Biochemist: The target is a bacterial aspartate ammonia-lyase.

Target sequence: MSKSSTVIGASGEYHVLSQLLRRGWIAALAPDGAPNMDILVTDAASRKLCAIQVKTRRDIGTDKGWHMQQKHESLTAHDLFYVFVDLGKYPSDEAVCYVIPSRIVADAIRLGHKAWLGTPGRNGQPRRDTKFRRMKPDFSTNIEPITDAGKTVIERYSSGWLDEYQENWDILGLPKVDV

Starting minibinder sequence: MSLREAERVLLRLLSQASPEDAERARRVYSYVLDLMEEIGADDEESARYAKAGLPLISEIFRRRRR

Computed backbone of the complex, before any changes:
Amino acid sequence: MSKSSTVIGASGEYHVLSQLLRRGWIAALAPDGAPNMDILVTDAASRKLCAIQVKTRRDIGTDKGWHMQQKHESLTAHDLFYVFVDLGKYPSDEAVCYVIPSRIVADAIRLGHKAWLGTPGRNGQPRRDTKFRRMKPDFSTNIEPITDAGKTVIERYSSGWLDEYQENWDILGLPKVDV
Amino acid sequence: MSLREAERVLLRLLSQASPEDAERARRVYSYVLDLMEEIGADDEESARYAKAGLPLISEIFRRRRR
Repeated sequence: MSKSSTVIGASGEYHVLSQLLRRGWIAALAPDGAPNMDILVTDAASRKLCAIQVKTRRDIGTDKGWHMQQKHESLTAHDLFYVFVDLGKYPSDEAVCYVIPSRIVADAIRLGHKAWLGTPGRNGQPRRDTKFRRMKPDFSTNIEPITDAGKTVIERYSSGWLDEYQENWDILGLPKVDV
Repeated sequence: MSLREAERVLLRLLSQASPEDAERARRVYSYVLDLMEEIGADDEESARYAKAGLPLISEIFRRRRR
């Protein structure tokens, strides 16, 4: 397996790398085939380190969110973060990054999927489980507050929940160079 | 390559670095190993990525102190 198998994925990784370097941090892409991390980053004095997994999308069609898998429901560490990149529709659009701790992402996709499974489908039919997951800007779509998971998702992960993570690189907890 | 073998190779290469740069590199290497354990990587995954920190270490050496 190569590192990022798509041009879009590579674009997102280089964008994130650029954002980290601009903030005075030292960062590099992880080797090809490294699972669960794309970038390692440390502060200028190497006092703290974290790892980043980058997920990239274009804002085209009706697709909302970033593709994930069941394994990400348990992939957590205090120094592991995701950066979700939305490249917009056109190459001239400004990319938007959401910096999120892995524990939050894991909780959101786990509860989101559980809530979805607990909501009857069209015509009342039960939904079938899969390993597919999606990290959504609004997890309340296609769910109802029937189960505890559904109620929690509507409370925590509905429309606007990503706002506190948008371009919030301070979440990484890395010391600032000139502060 | 085993984790111990990767560590031995790293330590040998670091013997040619300044004490300060060597310490930074050791810290990065240690953090990668701790991260692999924390995310539940099995022994095979950990061995495969024992050198995952080497690109960051190389970048640290390239960005000389001022």

Structural biologist: All structures and mutation effects here are inferred from computational predictions, not measured.

Biochemist: Does Y31S in the binder tend to improve or spoil binding?

Structural biologist: It seems to do neither in the prediction, so the starting design remains the incumbent. Serine, like tyrosine, contacts target L49 from helix 2. Nearby, binder V32 replaces V28 against that leucine, and binder R24 and R27 reach target A45, which may offset losing the ring.

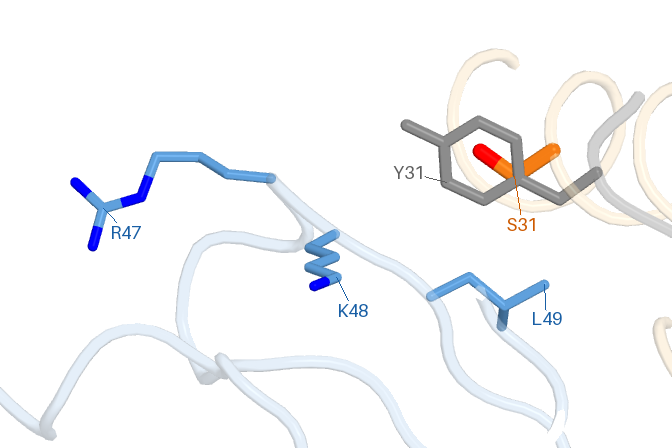
Y31S beside target R47, K48 and L49, with the old side chain gray, the new one orange and target residues blue. These views use one predicted model apiece and draw its polar contacts as dashes; the description keeps to bonds found in a majority of the models.

Biochemist: Does I39S with R63V weaken the interaction?

Structural biologist: No, the modelled interaction is essentially unaffected, and the incumbent stays. Binder I39 in helix 2 rests against target L75, which serine only grazes. In helix 3, R63V gives up contact with target I26, while binder I60 gains target T42. Neither original contact appears essential.

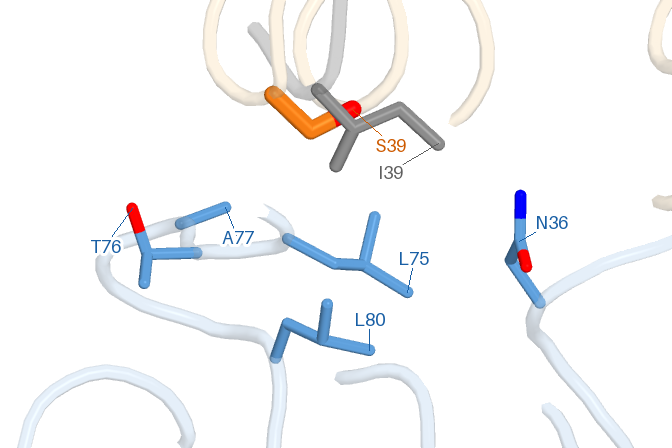
I39S near target L75, T76 and A77.

Biochemist: Should the variant with R24A and R48K bind worse than the incumbent?

Structural biologist: No, it is predicted to bind better, and both mutations carry forward. In helix 2, alanine keeps little of arginine's contact with target S46. In helix 3, lysine loses a marginal contact with target P35. Binder I60 gains target T42 and binder Y49 loses target A34, but these shifts don't clearly explain the gain or single out either mutation.

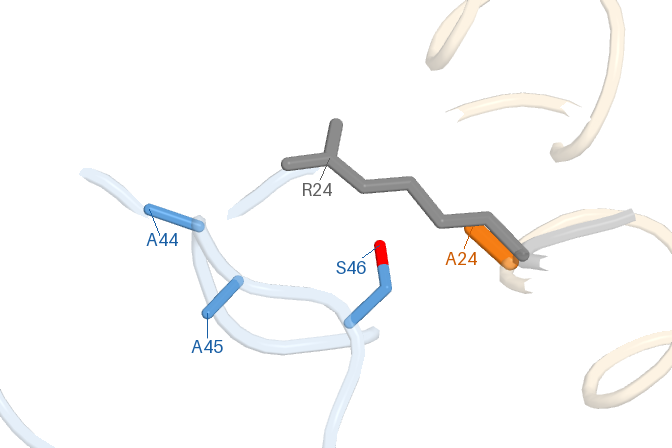
R24A beside target A44, A45 and S46.

Biochemist: Estimate whether L56I with R64V improves, impairs or maintains binding.

Structural biologist: It likely impairs binding greatly, so neither is kept. Binder L56 in helix 3 sits in a hydrophobic patch on the target's strands, at I26, A27, L40 and T42. Isoleucine keeps those contacts and adds A28, while R64V loses only a faint approach to target A44 through S46. The contacts don't account for so large a drop.

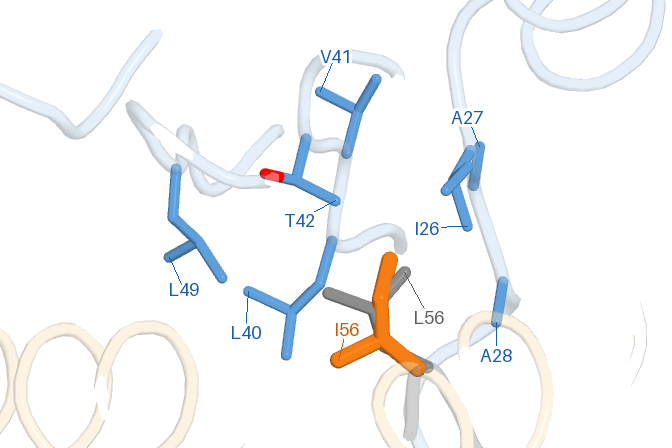
L56I among target I26, A27, A28, L40 and T42.

Biochemist: Does L56I paired with A52L tend to improve or spoil binding?

Structural biologist: It tends to spoil predicted binding, and the incumbent stays. Leucine at 52, also in helix 3, presses against target P31, A34 and M37, which alanine only skims. Isoleucine trades target A27 for A28 and V41. Both variants containing L56I fare worse, suggesting that branching near the backbone fits poorly here, though neither isolates it.

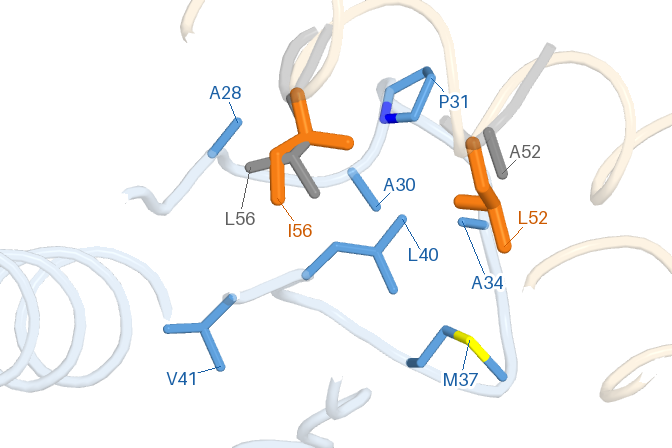
L56I and A52L with target A28, P31, A34, M37 and L40.

Biochemist: Does L56D weaken the interaction?

Structural biologist: Yes, the predicted interaction weakens sharply, and the mutation is dropped. The binder can no longer be placed reliably on the target. Presumably aspartate pays heavily for shedding water beside target I26 and L40, where leucine buries a nonpolar surface.

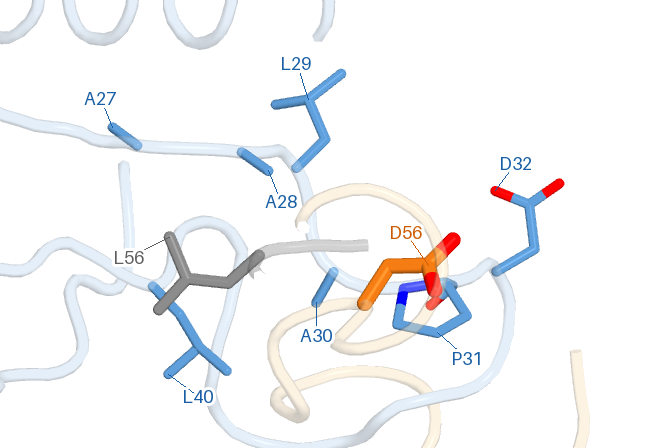
L56D laid onto the earlier design's pose, near target A27, A28 and L40.

Biochemist: Should the K51E variant bind worse than the incumbent?

Structural biologist: No, it is expected to bind about the same, and isn't adopted. Lysine in helix 3 just brushes target P31, whereas glutamate lies against it. Proline offers no charged partner, which may be why reversing the charge matters little.

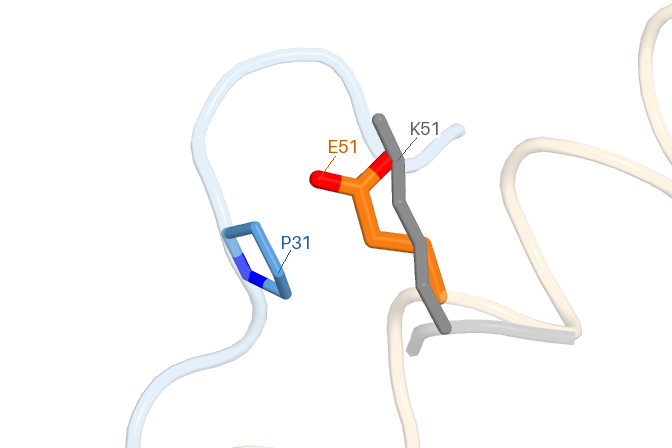
K51E beside target P31.

Biochemist: Estimate whether E59D improves, impairs or maintains binding.

Structural biologist: It likely impairs binding, so glutamate stays. Binder E59 in helix 3 leans on target I26, while aspartate, one methylene shorter, scarcely reaches I26, A27 or A28. With the charge unchanged, lost reach or aspartate's lower helix propensity could be responsible.

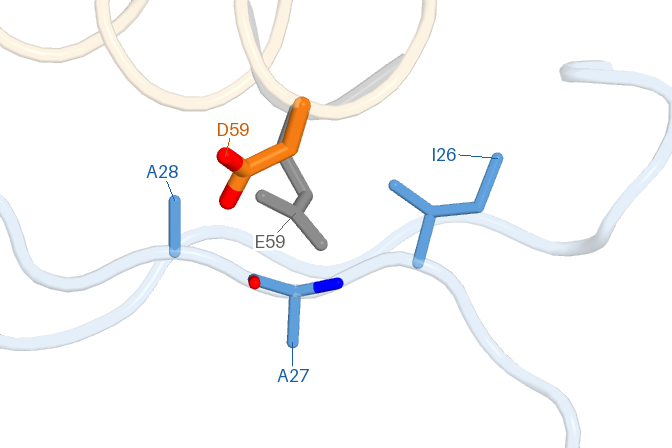
E59D near target I26, A27 and A28.

Biochemist: Do Y31L and G53A together tend to improve or spoil binding?

Structural biologist: They tend to improve predicted binding, and this variant becomes the incumbent. Before the change, binder Y31 spans target L49, C50, A51 and D79, hydrogen bonding to the backbone of the last two. Leucine instead settles against target K48 and L49. Binder V32 joins it at L49, binder V28 moves to target T42, and binder R27 gains a hydrogen bond to the backbone of target A45.

In helix 3, alanine at 53 hardly touches target L40, just like glycine, but may steady the helix. Either mutation could supply the gain.

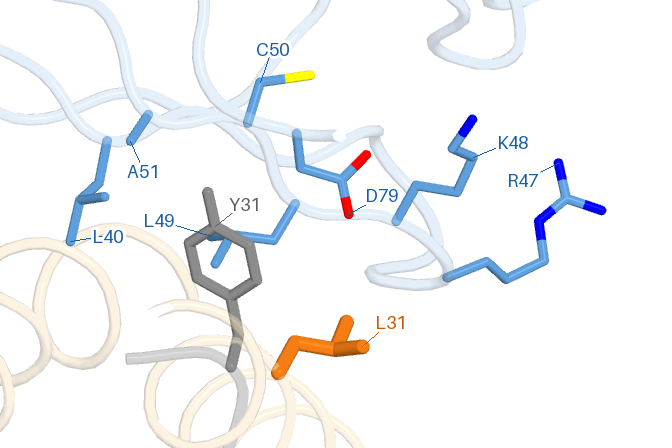
Y31L with target K48, L49, C50, A51 and D79.

Biochemist: Does L35M weaken the interaction?

Structural biologist: No, the computed interaction is essentially unchanged, and leucine stays. From helix 2, it lies loosely near target M37, A51, A77, D79 and L80. The longer methionine makes firmer contact with A51 and D79, yet that brings no evident benefit.

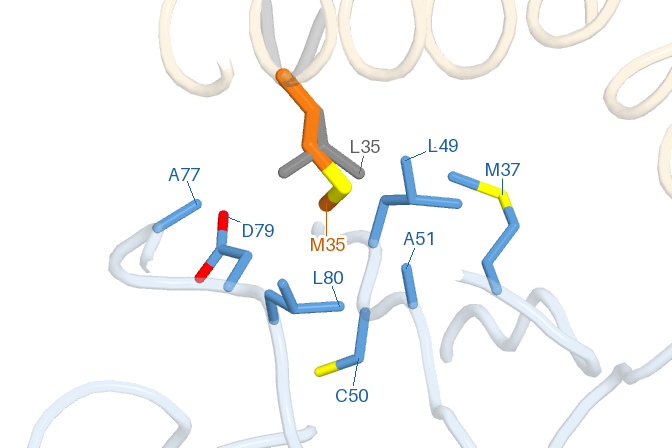
L35M near target M37, A51, D79 and L80.

Biochemist: Should the variant with L31Y and R63F bind worse than the incumbent?

Structural biologist: No, its predicted binding is about the same, so neither is adopted. The restored tyrosine keeps target K48 and L49 and adds R47, including a backbone hydrogen bond. Phenylalanine meets target I26 as arginine does, while binder E59 loses that contact. Position 31 looks tolerant, which cautions against crediting leucine alone for the earlier gain.

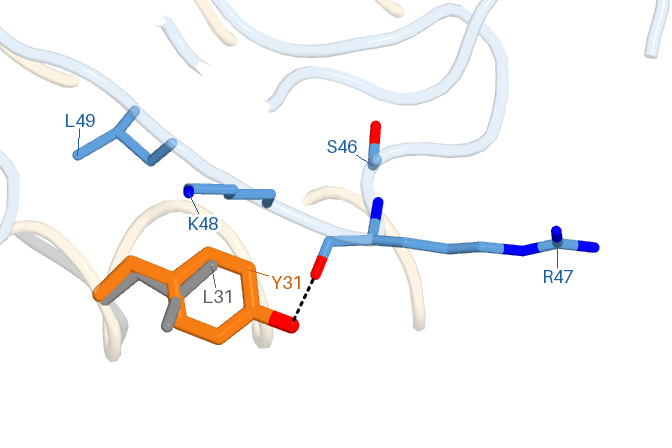
L31Y beside target R47, K48 and L49.

Biochemist: Estimate whether R27I with Y49F improves, impairs or maintains binding.

Structural biologist: It likely impairs binding severely, and the incumbent stays. Binder R27 in helix 2 hydrogen bonds to the backbone of target A45 and S46, which isoleucine's side chain cannot do. Binder Y49 in helix 3 bonds to target N36 and the P35 backbone. Phenylalanine preserves the packing against target P35 and M37 but lacks the hydroxyl for those bonds. Losing polar anchors on two target loops plausibly explains the drop, though their shares can't be separated.

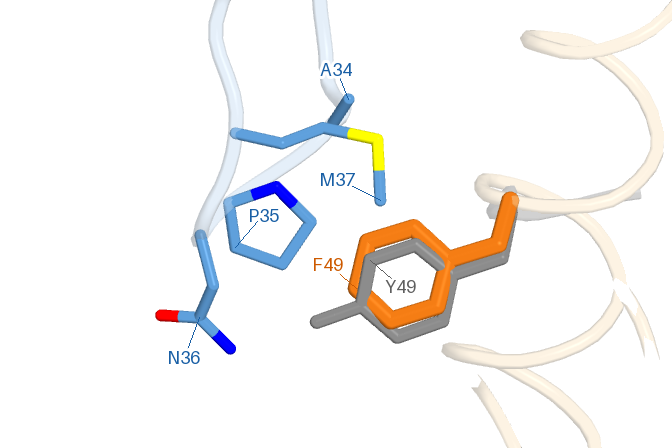
Y49F with target P35, N36 and M37.

Biochemist: Does Y49V alone tend to improve or spoil binding?

Structural biologist: It spoils predicted binding badly, so tyrosine stays. Valine still touches target P35 and M37, but the hydrogen bonds to P35 and N36 disappear. New contacts from binder M36 to target M37 and binder A52 to target P31 don't compensate. This isolates position 49 as important, probably through tyrosine's hydroxyl, its ring or both.

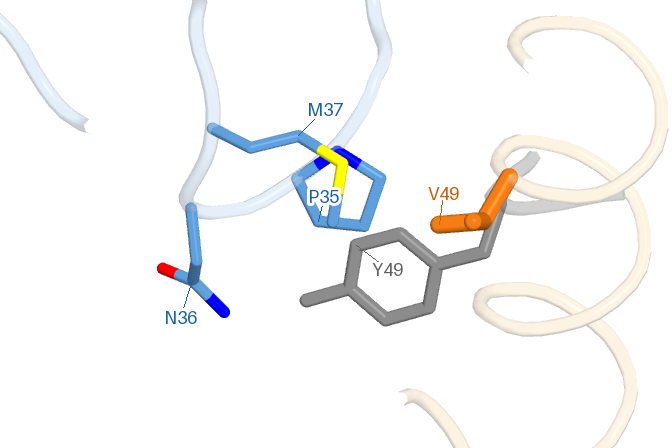
Y49V beside target P35, N36 and M37.

Biochemist: Does P55N with L56E weaken the interaction?

Structural biologist: Yes, the modelled interaction is far weaker, and both are discarded. In the incumbent's helix 3, P55 meets target P31, and L56 covers target I26, A27, A28, L40 and T42. The variant has no dependable bound arrangement. As with L56D, a charge in that hydrophobic patch is the likely culprit, although P55N may contribute.

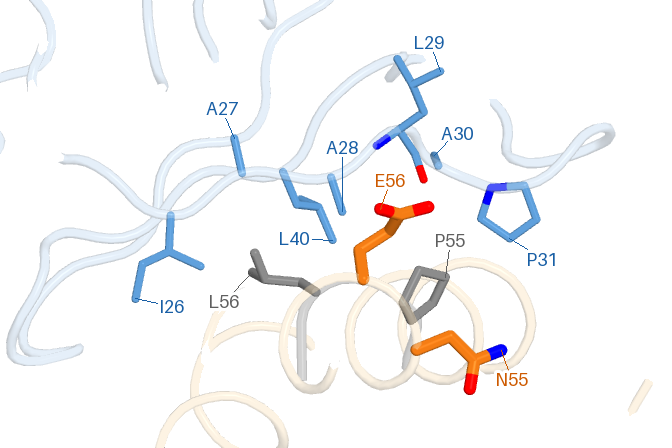
L56E and P55N laid onto the earlier design's pose, near target I26, A28, P31 and L40.

Biochemist: Should the variant with binder mutations V28R and K48D bind worse than the incumbent?

Structural biologist: Yes, it is predicted to bind much worse, and the incumbent stays. Binder V28 in helix 2 contacts target T42, and binder K48 now lies against target P35. The variant's placement is too uncertain to assign new contacts. Arginine may crowd a space suited to valine, or aspartate may sit poorly beside the loop's carbonyls.

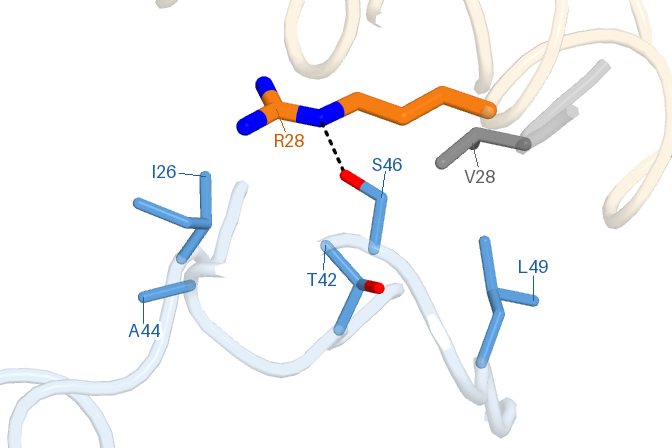
V28R near target I26, T42 and L49.

Biochemist: Estimate whether P55R improves, impairs or maintains binding.

Structural biologist: It likely improves binding, and is carried forward. Arginine keeps the contact with target P31 and donates hydrogen bonds to the backbone of target L29 and A30, which proline cannot. Binder K48 also shifts from target P35 to G33 and A34, bonding to the G33 backbone, while binder V28 and E59 lose their contacts. The new bonds may explain the gain, and removing a proline may also help helix 3.

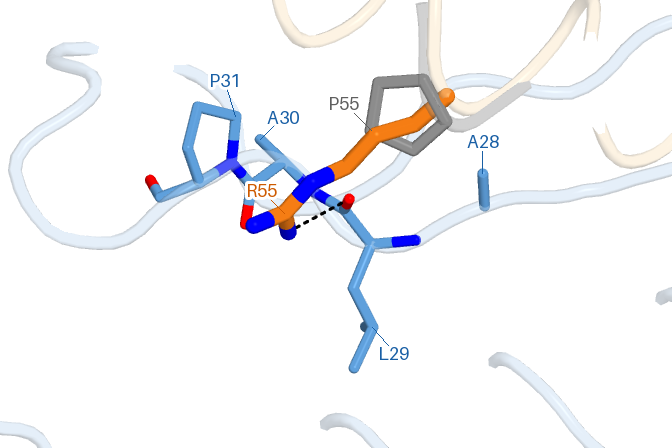
P55R with target L29, A30 and P31.

Biochemist: Do binder mutations K48Q and R55F tend to improve or spoil binding?

Structural biologist: They seem to do neither in the prediction, so the incumbent stays. Glutamine gives up the bond to target G33 and lies along A34 and P35. Phenylalanine loses arginine's backbone bonds but covers target A30 and P31. Nonpolar contact may substitute for those bonds, or much of the earlier gain may come from simply replacing proline.

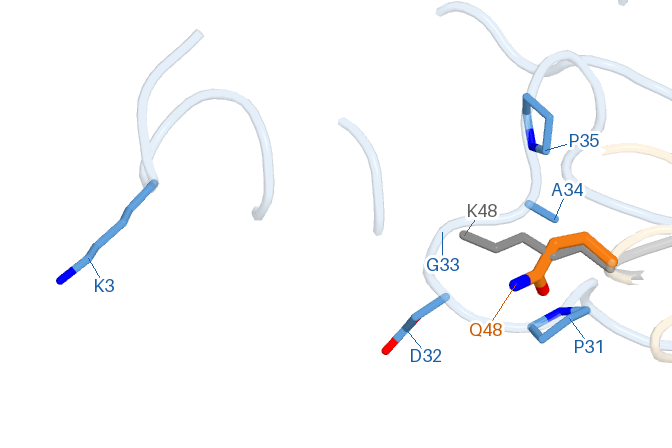
K48Q near target G33, A34 and P35.

Biochemist: Which design is best overall?

Structural biologist: The incumbent carrying R24A, Y31L, R48K, G53A and P55R. It is predicted to bind far better than the start, with a confidently modelled interface.

Final sequence: MSLREAERVLLRLLSQASPEDAEAARRVYSLVLDLMEEIGADDEESAKYAKAALRLISEIFRRRRR

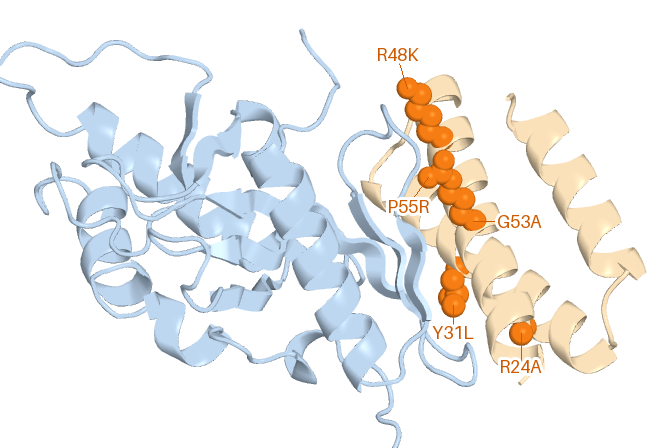
The final complex, with the target pale blue, the binder pale orange and side chains that differ from the start as orange spheres.

Biochemist: What does this target want from a binder?

Structural biologist: The predictions favor a hydrophobic center flanked by hydrogen bonds to target loops. On binder helix 3, that means leucine at 56 against the patch around target I26 and L40, with I60 alongside, and tyrosine at 49 against target P35, N36 and M37. Arginine is preferred to proline at 55, though phenylalanine does about as well alongside K48Q, and glutamate is preferred to aspartate at 59.

On binder helix 2, the favored design has R27 bonding to the backbone of target A45 and S46, and L31 and V32 against target L49. Binder positions 31, 35, 39, 51 and 63 tolerate the substitutions tried.

The predictions argue against an acidic residue at 56 or valine at 49. From paired mutations only, they also disfavor L56I, R27I with Y49F, and V28R with K48D. Added contact alone is no assurance of better predicted binding.